# Editing an antibody Fv against a bacterial DUF5615 protein

The binder covers a loop-rich surface of a bacterial DUF5615 domain-containing protein, where charged and polar residues lie among hydrophobic ones, with parts of helices and a strand alongside. All structures and binding outcomes described here are computed, and none has been measured.

Target sequence: MKIIIDECLPKRITQFFPDDEVWTVPQIGLSGSTDKILLEELDIRNVEVFITIDGNIEYQQQFKNRVFGTIVIRAVSNHFSDLSHSKNALVEAVKNVSSGNVIRVSL

Starting Fv: VH: QVQLVQSGAEVKKPGASVKVSCKASGYDDDTYILNWVRQAPGQGLEWMGNIYVVNGRTNYNEKFKNRVTMTRDTSTSTVYMELSSLRSEDTAVYYCAREEHMALEYWGQGTLVTVSS VL: DIVMTQSPDSLAVSLGERATINCKSSQSLFSSRYNRNFLTWYQQKPGQPPKLLIYWASFRDSGVPDRFSGSGSGTDFTLTISSLQAEDVAVYYCQNFLNPPYTFGGGTKVEIK

Here is the predicted structure of the unmutated complex.
Amino acid sequence: MKIIIDECLPKRITQFFPDDEVWTVPQIGLSGSTDKILLEELDIRNVEVFITIDGNIEYQQQFKNRVFGTIVIRAVSNHFSDLSHSKNALVEAVKNVSSGNVIRVSL
Amino acid sequence: QVQLVQSGAEVKKPGASVKVSCKASGYDDDTYILNWVRQAPGQGLEWMGNIYVVNGRTNYNEKFKNRVTMTRDTSTSTVYMELSSLRSEDTAVYYCAREEHMALEYWGQGTLVTVSS
Amino acid sequence: DIVMTQSPDSLAVSLGERATINCKSSQSLFSSRYNRNFLTWYQQKPGQPPKLLIYWASFRDSGVPDRFSGSGSGTDFTLTISSLQAEDVAVYYCQNFLNPPYTFGGGTKVEIK
Repeated sequence: MKIIIDECLPKRITQFFPDDEVWTVPQIGLSGSTDKILLEELDIRNVEVFITIDGNIEYQQQFKNRVFGTIVIRAVSNHFSDLSHSKNALVEAVKNVSSGNVIRVSL
Repeated sequence: QVQLVQSGAEVKKPGASVKVSCKASGYDDDTYILNWVRQAPGQGLEWMGNIYVVNGRTNYNEKFKNRVTMTRDTSTSTVYMELSSLRSEDTAVYYCAREEHMALEYWGQGTLVTVSS
Repeated sequence: DIVMTQSPDSLAVSLGERATINCKSSQSLFSSRYNRNFLTWYQQKPGQPPKLLIYWASFRDSGVPDRFSGSGSGTDFTLTISSLQAEDVAVYYCQNFLNPPYTFGGGTKVEIK
């Protein structure tokens, strides 16, 4: 599965998907891109899953009708950088998300 | 475990250049962003710039833009910061730090650079 | 450039008492995309590199004791140590992480009274 991890997230999340093709936004050269440029590039590159953090409504509305499914992480803990306890929830969300749809995960 | 190991202390004369290395270990890819931060003796922290290891893209603090060059060698997992036209006010400890989730999570041990005539 | 201003420059606090450190930015650190304030706090002990304490204004890094908390939004931020311990004697720095240059505050030295 081709998975892209947003730049706001800990890079260590890539380690949760050892059997998938996993890249970060910086790794594909898109750091600091506008919403339009980033999401259009993910469509062009046939990304299957995009993983990002809960942000503003206008950004998140743009995830609908994309070729990829999107996982939106809600950081509810003051210890967000320690994701070890949340690995299973995130892995399951990635397996279940479909094209153009959004799954929200509270971590 | 992420570790950043920097090259040893250096003594330079005004007008010279210095090249500090930062070797990363404890991870197996080249997708990280490495920042350089310096601290003059008894002073605060000063951000110098960063480098995207995946493609070599850099952002420099304008204060250093004409004197700083950041490069990487992916085969050795090493990043370099070169500061040219050294002055006495460039005497500082130079840190490399790995950027994670919009913060500097992992730091090297620091490299003291002394510029004296 | 976003200018970061910390106050006070130094602070003496009795063991077990509360320490409060303020940081002001010359521009808002609010990211509209992520609905977050990109303000970071570091602790630096003598002879050591800085250590990350707080990111996104209020999120503690892994392994940071609960007595450390961050608050504030926009341009006004606070680091609080609820019950000062001997090992908390250090210089504390805030940092803008919204836009480069990622400037630091001038630092606040915390000492035991």

Binder residues carry H: (heavy chain) or L: (light chain), while target residues have no prefix. Numbering is sequential along each chain rather than following an antibody scheme.

## Round 1: H:Y32R/L:R33S

Q: What follows from adding an arginine to CDR-H1 and removing one from CDR-L1?

A: The variant underperforms in silico, so the start remains the running best. H:Y32 has no steady contact, but L:R33 forms salt bridges with E7 and D35, hydrogen-bonds to the S33 and N56 backbones, and rests against Y59. The variant cannot be placed reliably; losing those salt bridges is a plausible cause.

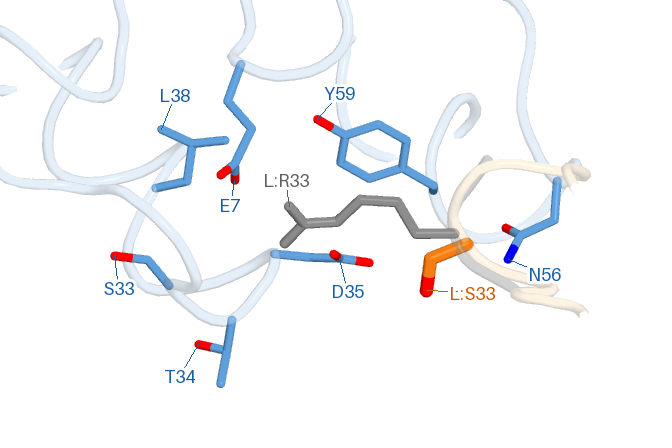
L:R33S is laid onto the earlier pose, with the old side chain gray, the new one orange, and target residues including E7, D35 and Y59 blue. Throughout, dashed lines are the polar contacts of just the one model drawn; the text follows the consensus of the predictions, so the two can differ.

## Round 2: H:Y52E/H:M102L

Q: How do a glutamate in CDR-H2 and a leucine in CDR-H3 fare?

A: The modelled interface improves, and both edits are kept. H:L102 packs against E7 and C8, where methionine only grazes E7, while H:E52 gives up most of tyrosine's contact with P26 and S31. Elsewhere, H:D28 meets K11 and L:R36 gains a salt bridge with D54. Leucine's branched shape may fit better, though neither edit is isolated.

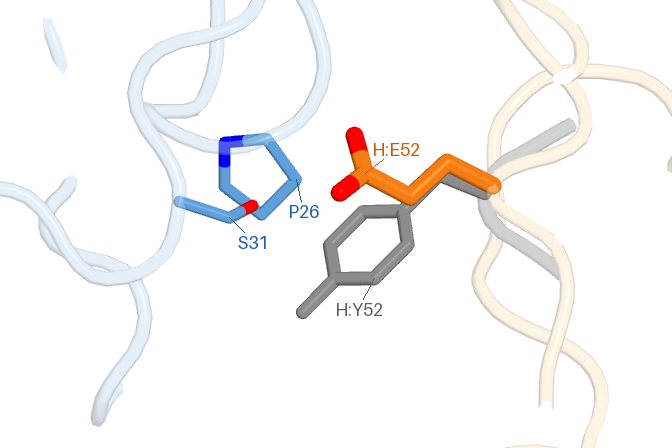
H:Y52E is shown with target P26 and S31.

## Round 3: H:H101I

Q: Does replacing histidine with isoleucine in CDR-H3 matter?

A: The calculation finds little difference, and the edit is dropped. Histidine lies against L9, and isoleucine reaches both L9 and P10, but the added hydrophobic contact brings no evident benefit.

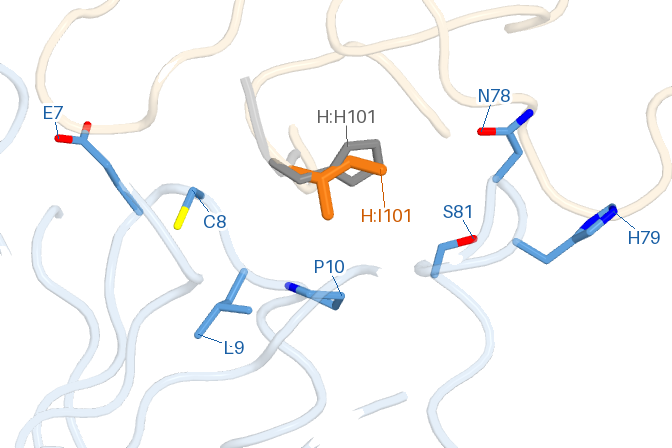
H:H101I appears with target residues including L9 and P10.

## Round 4: L:Y34G/L:S62P

Q: What do glycine in CDR-L1 and proline in CDR-L2 do?

A: The pair is strongly disfavored by the calculation and is discarded. L:Y34 hydrogen-bonds to D6 and packs against D6, C8 and I53, whereas L:S62 only brushes H79 and S81. No dependable pose emerges. Removing the tyrosine ring is the likelier cause, although either edit could disturb its loop.

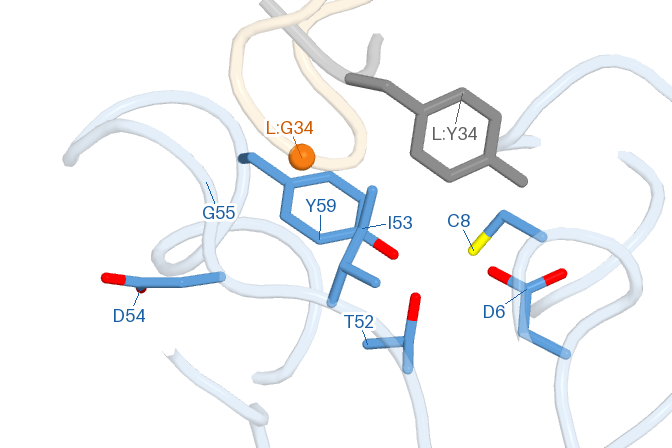
L:Y34G is shown near target D6, C8 and I53.

## Round 5: L:S31N

Q: What comes of exchanging serine for asparagine in CDR-L1?

A: The variant is superior by the score and becomes the running best. Neither residue touches the target steadily, so contacts do not explain the gain.

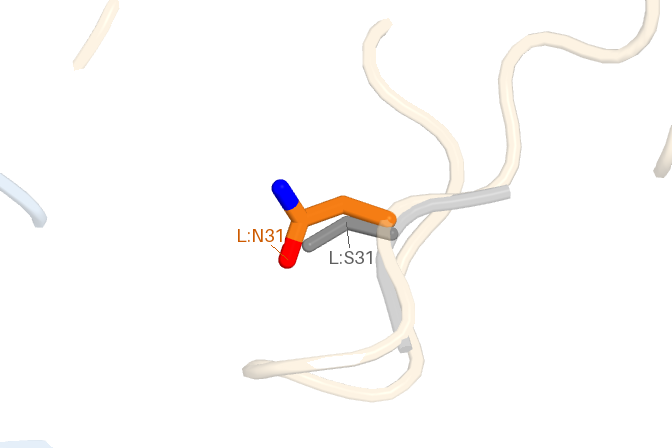
L:S31N has no target residue close enough to draw.

## Round 6: H:Y27I/L:Y34E

Q: How does the design respond when tyrosines in CDR-H1 and CDR-L1 become isoleucine and glutamate?

A: It is far less likely to bind, by the model, and neither edit is kept. H:Y27 merely skims Q15, while L:Y34 hydrogen-bonds to D6 and covers C8 and I53. The variant has no reliable placement, but glutamate would presumably suit neither acidic D6 nor its hydrophobic neighbors.

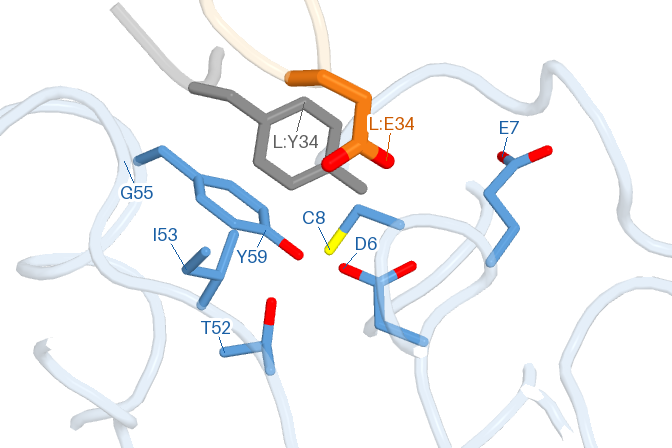
L:Y34E appears near target D6, C8 and I53.

## Round 7: H:L102Y/L:F59S

Q: What happens when CDR-H3 gains an aromatic ring and CDR-L2 gives one up?

A: The modelled interface deteriorates sharply, and the running best stands. H:Y102 retains leucine's packing on E7 and C8 and adds a hydrogen bond to E7. However, L:S59 loses phenylalanine's contacts with A75 and F80, and the salt bridge between L:R36 and D54 disappears. Lost hydrophobic contact, tyrosine's bulk, or both may be responsible.

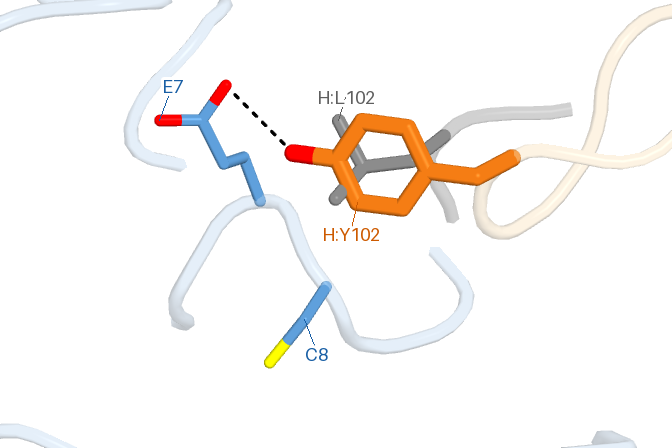
H:L102Y is drawn with target E7 and C8.

## Round 8: L:R33T/L:F59V

Q: How do smaller, branched residues fare in CDR-L1 and CDR-L2?

A: They underperform badly in silico and are dropped. The edits remove the arginine that pairs with E7 and D35 and the ring that lies on A75 and F80. Threonine and valine probably lack the reach to substitute, but without a trustworthy pose their contacts are unknown.

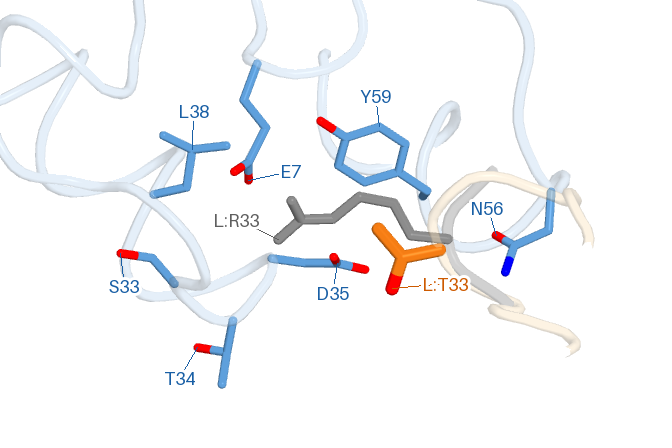
L:R33T is laid onto the earlier pose near target E7, D35 and Y59.

## Round 9: H:V53T/H:H101I

Q: What if the CDR-H3 isoleucine returns alongside a threonine in CDR-H2?

A: The combination is favored by the calculation, and both edits carry forward. Neither H:V53 nor H:T53 contacts the target steadily. H:I101 touches P10, where histidine in this background touches both L9 and P10. H:T31 also loses a hydrogen bond to Q27, and L:R33 its salt bridge with E7. These contacts leave the gain unexplained.

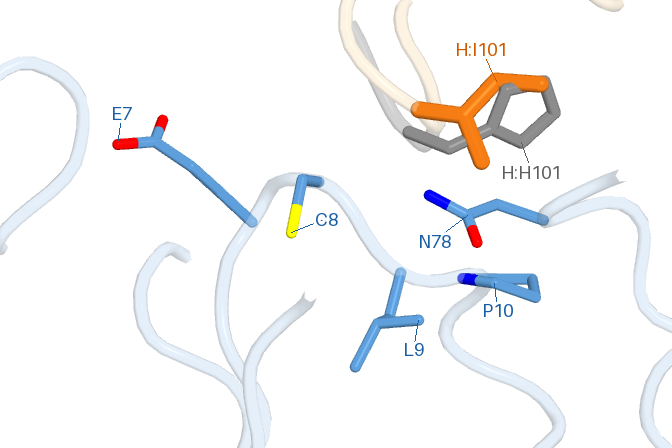
H:H101I is shown near target C8, L9 and P10.

## Round 10: H:E52K

Q: What does reversing a charge in CDR-H2 do?

A: The variant is inferior by the score, so glutamate stays. Lysine turns a glancing contact with S31 into a hydrogen bond to its backbone, but H:L102 loses its packing on C8. That loss may outweigh the new bond.

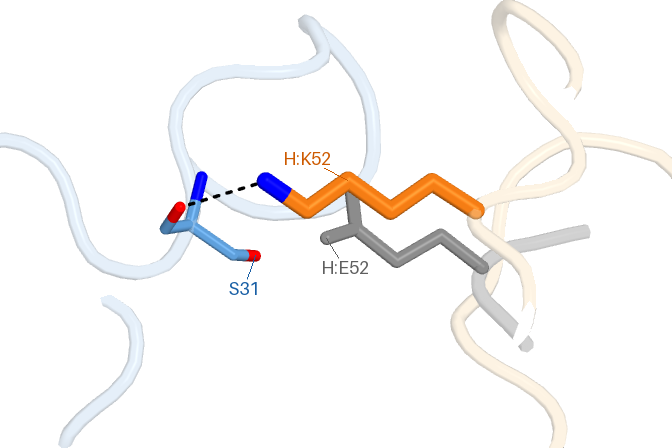
H:E52K appears with target S31.

## Round 11: H:Y32H/L:Y55F

Q: How do histidine in CDR-H1 and phenylalanine in the light framework compare with the tyrosines?

A: They perform about equally in silico and are not adopted. H:H32 settles against P26 and Q27, where tyrosine only grazes K11. L:F55 loses tyrosine's hydrogen bond to the H79 backbone, and L:F59 loses contact with S77. Gains and losses may cancel.

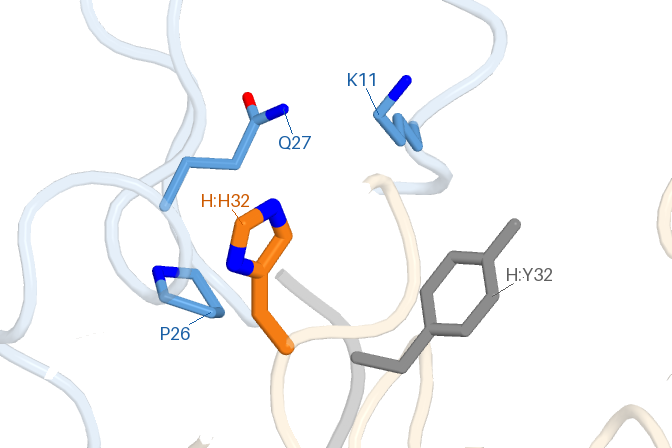
H:Y32H is drawn with target K11, P26 and Q27.

## Round 12: H:T31Q/H:E100W

Q: What is the effect of larger side chains in CDR-H1 and CDR-H3?

A: The design is much less likely to bind, by the model, and is set aside. In the running best, H:T31 rests on Q27 and H:E100 hydrogen-bonds to the K11 backbone. The variant finds no convincing pose, perhaps because bulky tryptophan cannot reproduce glutamate's bond.

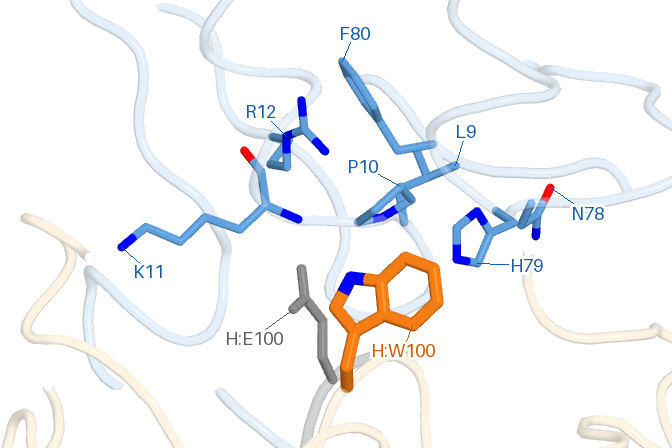
H:E100W is laid onto the earlier pose near target P10, K11 and R12.

## Round 13: H:E52L/H:E100Q

Q: What follows when glutamates in CDR-H2 and CDR-H3 become neutral residues?

A: The result is far inferior by the score, and both glutamates stay. H:L52 trades faint contact with S31 for faint contact with P26 and G29. H:Q100 loses the K11 backbone bond and only brushes P10 and K11. New contacts from H:I101 to L9 and L:R36 to the D54 backbone do not compensate. Glutamine is about glutamate's size, suggesting that the charge of H:E100 matters, although H:E52L may contribute.

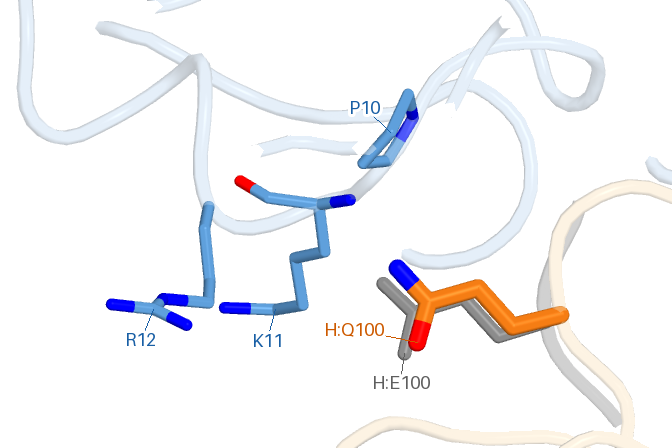
H:E100Q is shown with target P10, K11 and R12.

## Round 14: H:A103V/L:F30L

Q: How do two hydrophobic swaps, in CDR-H3 and CDR-L1, turn out?

A: The variant outperforms the running best in silico and replaces it. Neither position contacts the target steadily, before or after. Elsewhere, H:I101 gains packing on C8 and L9, and L:R33 recovers its salt bridge with E7, so the edits may act by adjusting their loops.

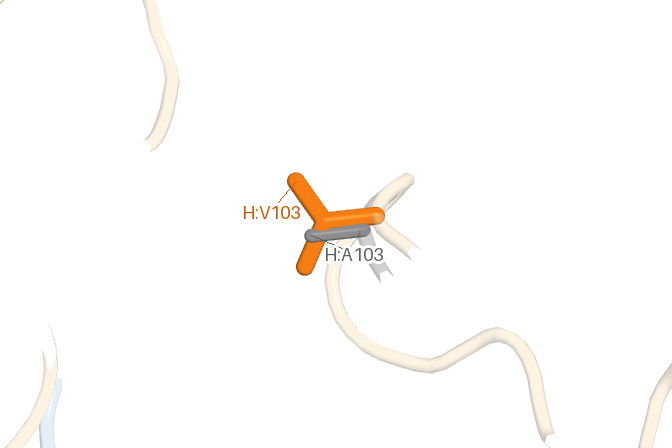
H:A103V has no target residue near enough to show.

## Round 15: H:G56D/H:I101A

Q: What do aspartate in CDR-H2 and alanine in CDR-H3 change?

A: The design is about level by the score, and the running best stands. Neither H:G56 nor H:D56 makes steady contact. H:A101 keeps L9 and P10 but loses C8, while L:F59 loses S77. A small side chain seems tolerable in place of H:I101.

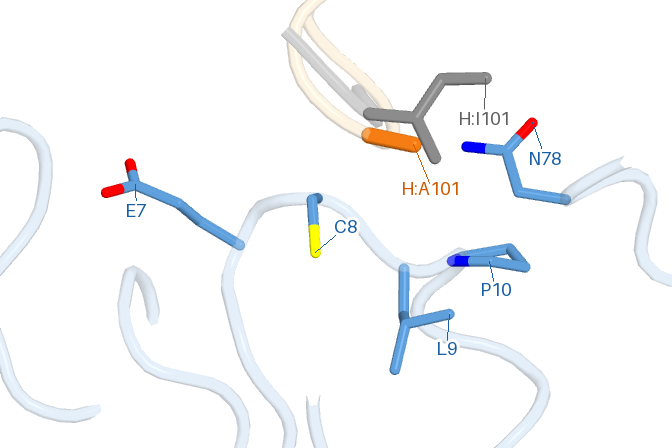
H:I101A appears near target C8, L9 and P10.

## Round 16: H:L102V/L:Y55L

Q: How does valine in CDR-H3 fare with leucine in the light framework?

A: The modelled interface deteriorates, and both edits are dropped. Shorter H:V102 retains E7 but no longer reaches C8. L:Y55 here packs against N78 and hydrogen-bonds to its backbone, and leucine does neither. Either loss could account for the decline.

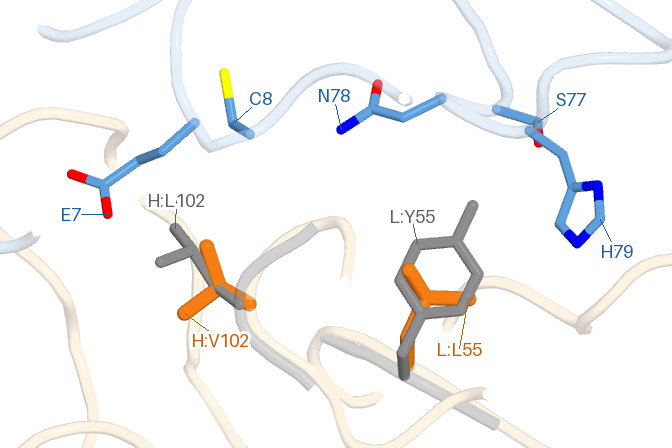
H:L102V/L:Y55L is shown near target E7, C8 and N78.

## Round 17: H:L102Y/L:Y55Q

Q: What about tyrosine and glutamine at those same positions?

A: They are heavily disfavored by the calculation and are not kept. H:Y102 again preserves packing on E7 and C8 and hydrogen-bonds to E7, but L:Q55 only skims N78. H:E100 also loses its K11 backbone bond, and L:S62 its contact with H79. Both variants containing H:L102Y lose interactions elsewhere, hinting that its bulk shifts the binder, though each also removes a light-chain ring.

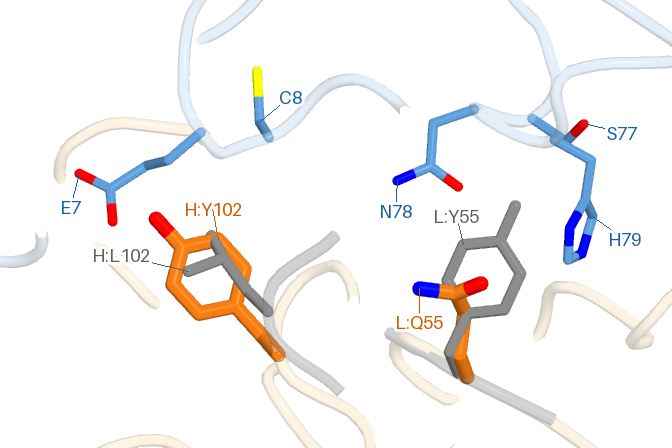
H:L102Y/L:Y55Q is drawn near target E7, C8, N78 and H79.

## The overall best: H:Y52E/H:V53T/H:H101I/H:M102L/H:A103V/L:F30L/L:S31N

The design from round 14 is far superior to the start by the score, and its interface is predicted with moderate confidence.

Final Fv: VH: QVQLVQSGAEVKKPGASVKVSCKASGYDDDTYILNWVRQAPGQGLEWMGNIETVNGRTNYNEKFKNRVTMTRDTSTSTVYMELSSLRSEDTAVYYCAREEILVLEYWGQGTLVTVSS VL: DIVMTQSPDSLAVSLGERATINCKSSQSLLNSRYNRNFLTWYQQKPGQPPKLLIYWASFRDSGVPDRFSGSGSGTDFTLTISSLQAEDVAVYYCQNFLNPPYTFGGGTKVEIK

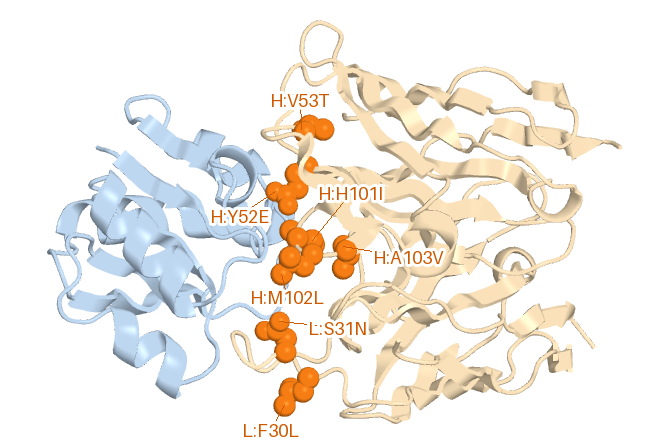
The whole final complex shows the target in pale blue and the binder in pale orange, with side chains that differ from the start as orange spheres.

## What this target wants from a binder

On the light chain, the predictions favor a long, positive side chain at L:R33 for E7 and D35, and a hydrogen-bonding ring at L:Y34 for D6, C8 and I53. They also favor keeping aromatic L:Y55 and L:F59 along the loop from V76 to N78.

On the heavy chain, they favor an acidic H:E100 at the K11 backbone and a medium-sized hydrophobic H:L102 against E7 and C8. H:I101, over L9 and P10, appears more tolerant. Most of these preferences are inferred from paired edits.

The predictions argue against shortening L:R33, removing those light-chain rings, neutralizing H:E100, resizing H:L102 or replacing H:E52 with lysine. They do not reward a new hydrogen bond that comes with the loss of central contacts. They favor preserving that core while varying nearby loop residues, including some that make no steady contact with the target.